Scientist: The target is a CFEM domain-containing protein from Fusarium: MKVSAFLSSVAVTLASIGSANAATPLCAITCFTAVMNHEAAKTCTEANMFLCMCKIKALTLAYRDCACSSCLTPQSKLDAIATGKDICNQYQAPVAWLPDTCPA

The starting minibinder, 63 residues long, is: NKKARMARKFEEMVEEYKRRWRATVAAKATEESMEEALKMTRKNVAEYEKAHGVTISPSVFDL

Predicted complex (target, then binder):
Amino acid sequence: MKVSAFLSSVAVTLASIGSANAATPLCAITCFTAVMNHEAAKTCTEANMFLCMCKIKALTLAYRDCACSSCLTPQSKLDAIATGKDICNQYQAPVAWLPDTCPA
Amino acid sequence: NKKARMARKFEEMVEEYKRRWRATVAAKATEESMEEALKMTRKNVAEYEKAHGVTISPSVFDL
Repeated sequence: MKVSAFLSSVAVTLASIGSANAATPLCAITCFTAVMNHEAAKTCTEANMFLCMCKIKALTLAYRDCACSSCLTPQSKLDAIATGKDICNQYQAPVAWLPDTCPA
Repeated sequence: NKKARMARKFEEMVEEYKRRWRATVAAKATEESMEEALKMTRKNVAEYEKAHGVTISPSVFDL
């Protein structure tokens, strides 16, 4: 059996950029901007505002709630949540406790 | 100073989400209501400007 199919060299990873990343719907931008008006955001002292959304659980939950109410399709709701979680991972403040889906 | 730095950080966050959205569009993922999302985003940004006494660059609405 020829298993040399991966000899096709290091495929340019740009085509695989979406290997783990969720699609990011435009409503995710809407929800981030809404969350920054949340009362709990007034206590944000982080140098990076993503860290406030990730570290202040009220904001993290508000972001998910916004995605679930403001994104129009079931897939865009899931994608917006996944985008927020991916950004939190990128800033080393993961929110694994946050459900990946909207409440029923 | 503080207000300008705050506005810049807000803008940087919006730009990061826009970069991710552009990568999504390049991969042909579909989003169904750009007009409504932009309308709500403009509302949220205006509220943020008023609440914090800052001016957010209009360029954040340039997709």

Where do they meet?

Colleague: Two binder helices lie against a mostly helical site. The target offers nonpolar side chains, including Leu26, Ile29, Phe32, Met36, Met49 and Phe50, alongside polar Thr30, Thr33, Asn37 and Gln90. All structures and verdicts here come from computed predictions, not from measured binding.

Scientist: What does E32S+A37N do on the binder's second helix?

Colleague: Binder Glu32 has no steady partner, while Ala37 rests on target Leu26 and makes a backbone hydrogen bond to Thr30. The mutant is about level by the score, so the start stays. Asn37 adds contact with target Cys27 and another bond to Thr30, perhaps offset by contacts lost at Met49 and Phe50.

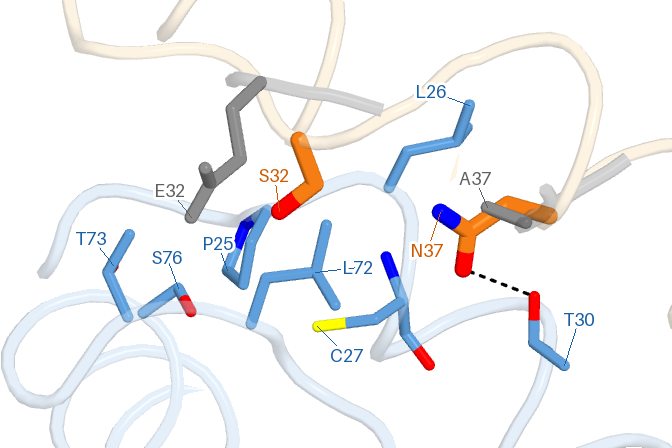
A37N and E32S, with old side chains gray, new ones orange and target residues, including Leu26, Cys27 and Thr30, blue. The close-ups each come from a single predicted structure, whose polar contacts are dashed; the text follows the consensus of the predictions, so the two can differ.

Scientist: And Y17L, on the first helix?

Colleague: Tyr17 touches target Ala28, Ile29, Phe32, Phe50, Thr83 and Ile87. With leucine the modelled interaction gets much stronger, making this the best design so far. Leu17 keeps only Ile29, Phe32 and Phe50, but binder Lys9, Met13 and Thr24 gain contacts. A smaller nonpolar side chain may let the whole helix settle better.

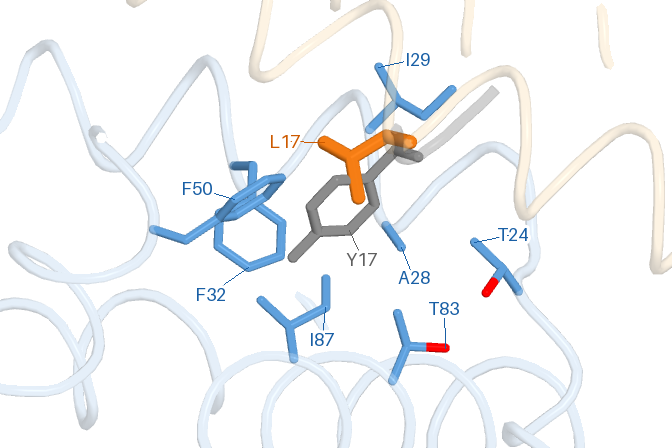
Y17L among target Ile29, Phe32, Phe50 and Ile87.

Scientist: Keeping Leu17, what about T41L+Y48W?

Colleague: On the second helix, Thr41 hydrogen-bonds to target Thr30, and Tyr48 meets target Met36 and Asn37. The pair is expected to help greatly, and both mutations carry forward. Leu41 trades the bond for packing against target Thr33, while Trp48 also reaches target Met49. Burying more nonpolar surface is a plausible reason, though neither mutation can be credited alone.

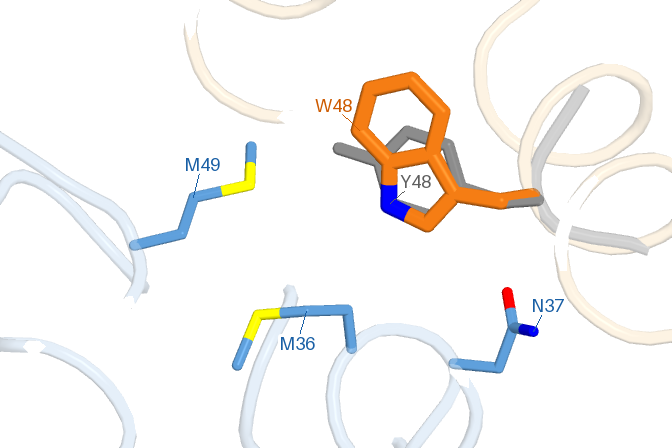
Y48W beside target Met36, Asn37 and Met49.

Scientist: How does T24I compare with that design?

Colleague: The binder's Thr24, on the first helix, touches Ala23 and Thr24 in a target loop and hydrogen-bonds to the latter's backbone. Isoleucine is far inferior by the score. It retains only the Ala23 contact, and its lack of a hydroxyl for that bond probably contributes.

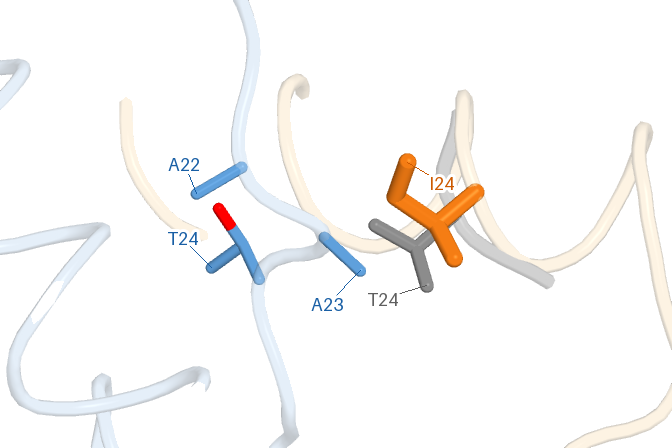
T24I near target Ala22, Ala23 and Thr24.

Scientist: What about T24Q+W48F?

Colleague: Binder Thr24 holds that loop, and Trp48 covers target Met36, Asn37 and Met49. Here the modelled interaction gets much weaker. Gln24 loses the loop hydrogen bond, and Phe48 stops packing against target Asn37, though its backbone bond survives. Either loss could matter.

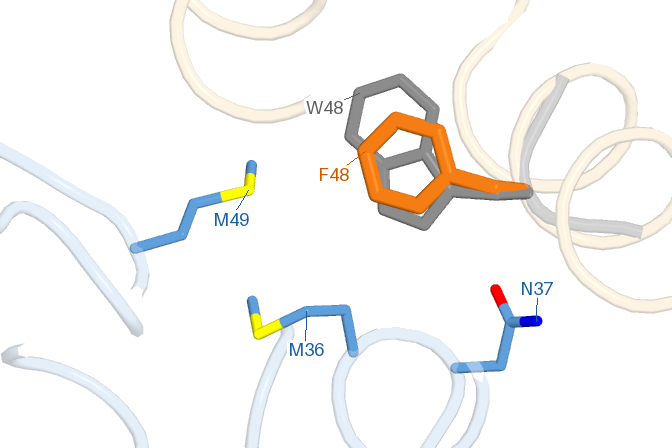
W48F with target Met36, Asn37 and Met49.

Scientist: And W21Y+T24N?

Colleague: Binder Trp21 lies on target Pro25 and Leu26, one helical turn from the loop-binding Thr24. The score hardly moves, and the pair is not kept. Tyr21 touches only target Leu26, and Asn24 only target Ala23, while binder Met34 gains contact with Leu26. So losing the loop bond is not always costly, and the contacts don't clearly say why.

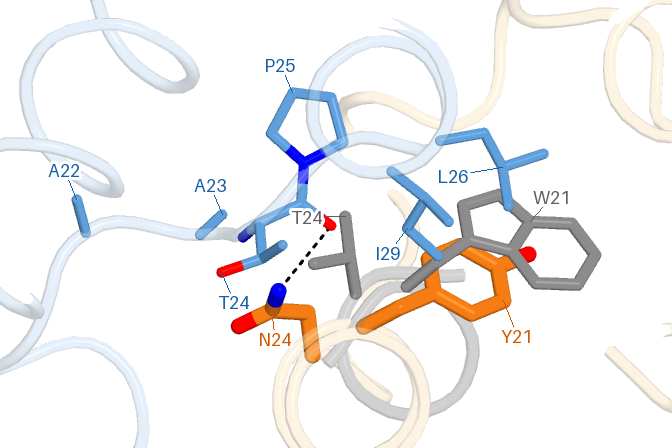
W21Y and T24N near target Ala23, Thr24, Pro25 and Leu26.

Scientist: What happens with L17N?

Colleague: Leu17 sits against target Ile29, Phe32 and Phe50. Asparagine is expected to hurt badly. It has the same neighbours and a similar size, so the likely problem is chemistry: its amide gives up water without finding hydrogen-bond partners in this oily patch.

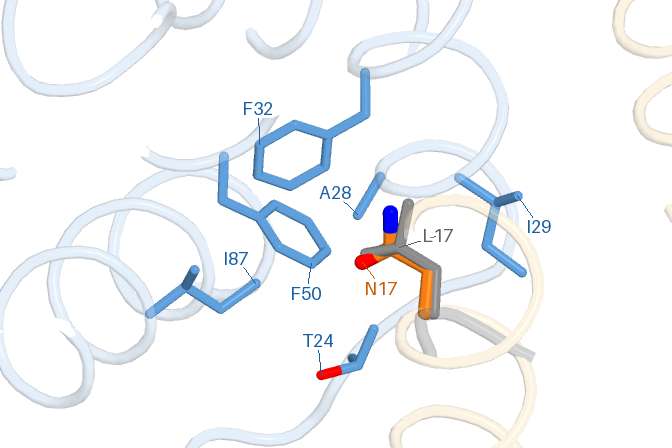
L17N facing target Ile29, Phe32 and Phe50.

Scientist: How about F10R, earlier in that helix?

Colleague: Phe10 lies across target Thr33, Met36 and Met49. By the score, this mutant is far inferior. Arg10 keeps Met49 and hydrogen-bonds to target Asn37, but binder Trp48 loses its hold on both. A charge here seems to disrupt the packing of two aromatic residues at once.

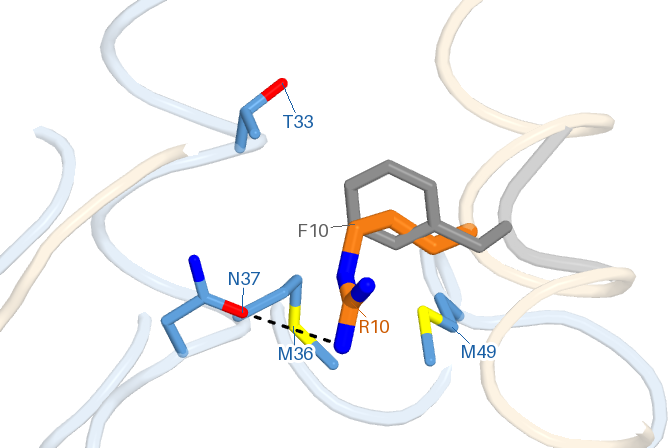
F10R among target Thr33, Met36, Asn37 and Met49.

Scientist: What does K9R+L41A give?

Colleague: Lys9, on the first helix, touches target Met49, and Leu41 touches target Thr33. The modelled interaction becomes far weaker. Arg9 adds hydrogen bonds to the backbone of target Glu46 and Ala47, but Ala41 only grazes target Thr30 and Thr33. Lost leucine bulk may outweigh the new bonds, although the pair doesn't separate the effects.

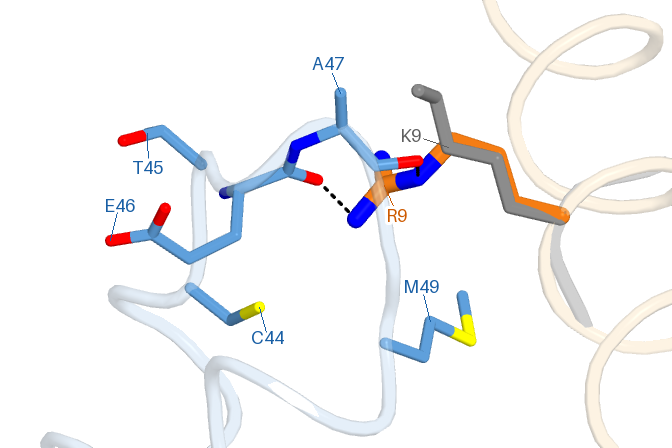
K9R beside target Glu46, Ala47 and Met49.

Scientist: And K18I?

Colleague: Lys18, on the first helix, just brushes target Ile29. Replacing it is expected to hurt a great deal. Ile18 is no more engaged, but binder Trp21 and Leu41 pick up Ile29, while binder Trp21 and Glu32 lose target Pro25, and Glu32 loses a bond to target Leu26's backbone. The effect may be indirect, since the mutated residue's own contacts don't explain it.

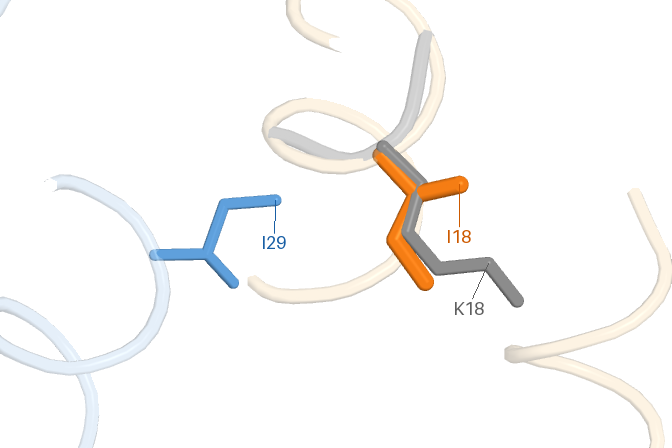
K18I next to target Ile29.

Scientist: What about E47I, on the second helix?

Colleague: Glu47 makes only glancing contact with target Asn37. The modelled interaction is essentially unchanged, so glutamate stays. Ile47 rests against Asn37, and binder Met34 reaches target Leu26, but this extra packing apparently adds little.

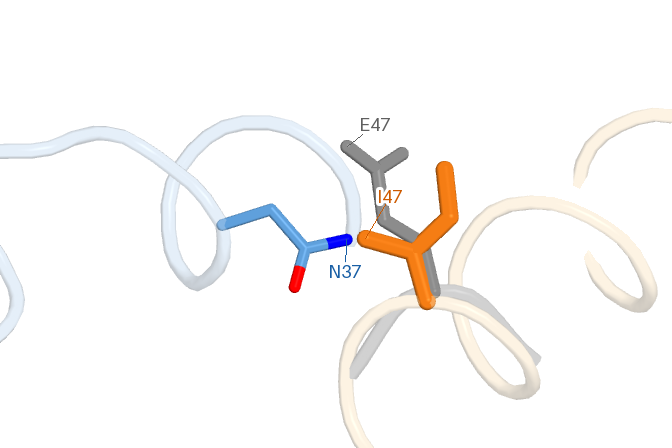
E47I next to target Asn37.

Scientist: And L41Y+E47T together?

Colleague: Leu41 meets target Thr33, with Glu47 at the fringe of target Asn37. This pair comes out far inferior by the score. Tyr41 spreads over target Ile29, Thr30 and Thr33, and Thr47 touches target Asn37. Several contacts appear elsewhere, but binder Met13 loses target Thr33 and binder Met40 loses target Thr30. The ring may crowd its neighbours, though Thr47 could share the blame.

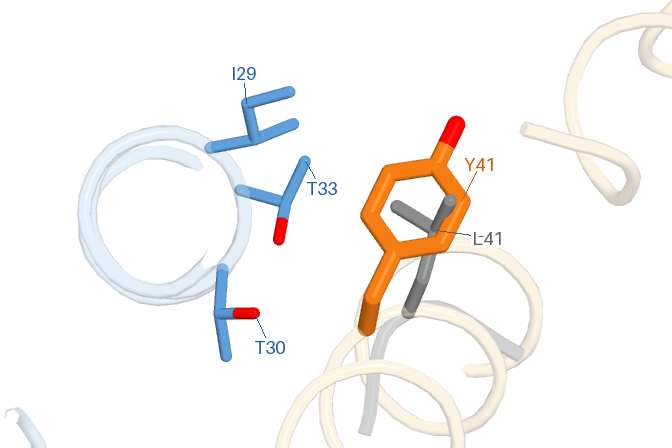
L41Y with target Ile29, Thr30 and Thr33.

Scientist: How does L17W+K28L fare?

Colleague: Leu17 occupies the patch of target Ile29, Phe32 and Phe50, while Lys28, further along its helix, skims target Ala23 and Asp79. The mutations are expected to hurt severely. The mutant cannot be placed reliably on the target, so its contacts are unknown. Tryptophan may be too large, as tyrosine seemed to be, but Leu28 may also contribute.

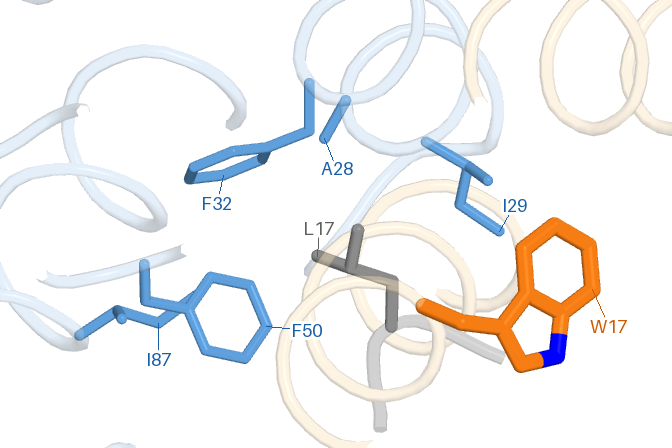
L17W, laid onto the earlier design's pose, near target Ile29, Phe32 and Phe50.

Scientist: What does R20V do?

Colleague: From the first helix, Arg20 touches target Thr24 and Ile87 and hydrogen-bonds to Gln90. With valine the modelled interaction gets weaker. Val20 contacts target Gly18 and Thr24 but loses Ile87 and Gln90, which suggests that arginine's reach and polar tip are useful.

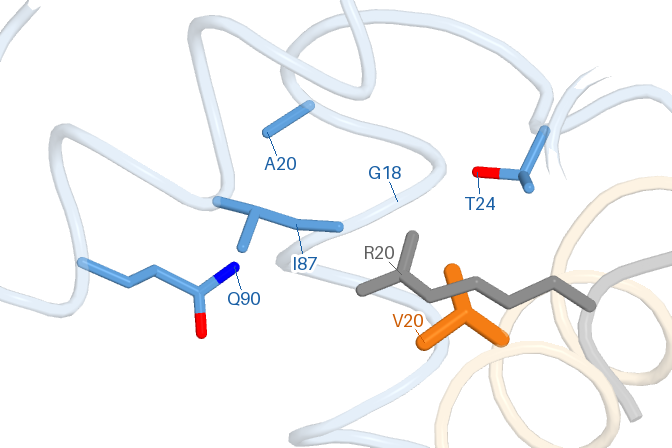
R20V with target Gly18, Thr24, Ile87 and Gln90.

Scientist: And M34K?

Colleague: Met34, on the second helix, scarcely reaches target Leu26. The mutant is superior by the score and becomes the best design so far. Lys34 is just as marginal, and binder Thr24 and Glu32 even lose contacts, so the interface doesn't explain the gain. Lysine may simply suit a position likely to face water.

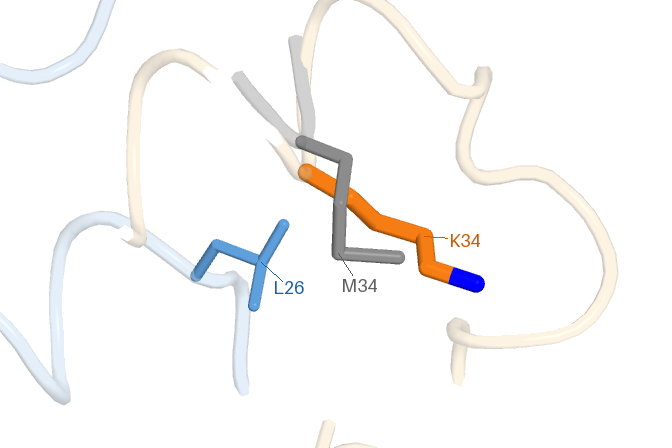
M34K near target Leu26.

Scientist: With Lys34 in place, what about W21Y alone?

Colleague: Trp21 now lies on target Thr24 and Leu26. Tyrosine is expected to hurt. It keeps only Leu26, although binder Glu32 gains contacts with target Pro25 and Leu26. The smaller ring probably covers this spot less well. It was tolerated alongside T24N and Met34, so its cost seems to depend on the surrounding residues.

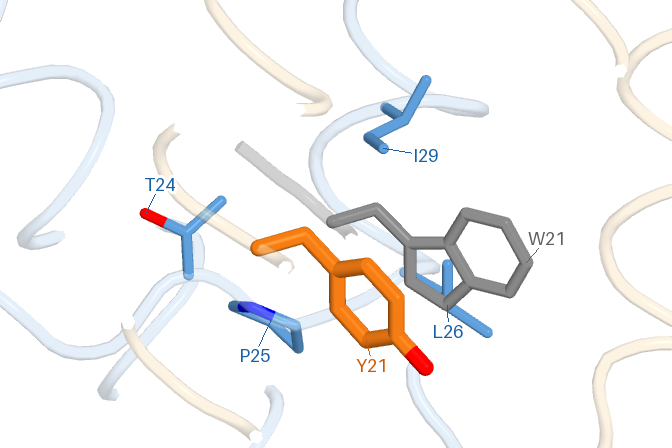
W21Y beside target Thr24, Pro25, Leu26 and Ile29.

Scientist: Which design is best overall?

Colleague: The one carrying Y17L+M34K+T41L+Y48W, which is far superior to the start by the score and has a confidently predicted interface. Its sequence is: NKKARMARKFEEMVEELKRRWRATVAAKATEESKEEALKMLRKNVAEWEKAHGVTISPSVFDL

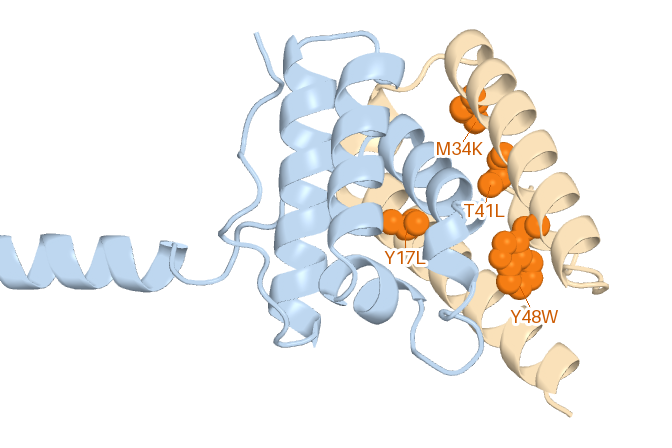
The whole final complex, with the target pale blue, the binder pale orange and side chains that differ from the start as orange spheres.

Scientist: So what does this target want from a binder?

Colleague: The predictions favor a nonpolar core with side chains of the proper size. On the first helix, that means Leu17 against target Ile29, Phe32 and Phe50, with binder Phe10 and Met13 covering target Thr33, Met36 and Met49. On the second, they favor Leu41 on target Thr33 together with Trp48 across target Met36, Asn37 and Met49. Binder Asn44, never varied here, supplies hydrogen bonds to target Thr30, Thr33 and Asn37.

Around that core, they favor a long Arg20 reaching target Gln90, a broad Trp21 on target Leu26, and a small polar Thr24 bonding to the target loop. Lysine is preferred at binder positions 18 and 34 despite little direct contact.

They disfavor a charge at position 10, a polar or bulky aromatic side chain at 17, and branched nonpolar replacements at 18, 20 and 24. Much smaller or larger residues at 41 also look risky, though that evidence comes only from paired mutations. Extra contacts alone are a poor guide, because several mutants gain them while their predicted interaction weakens.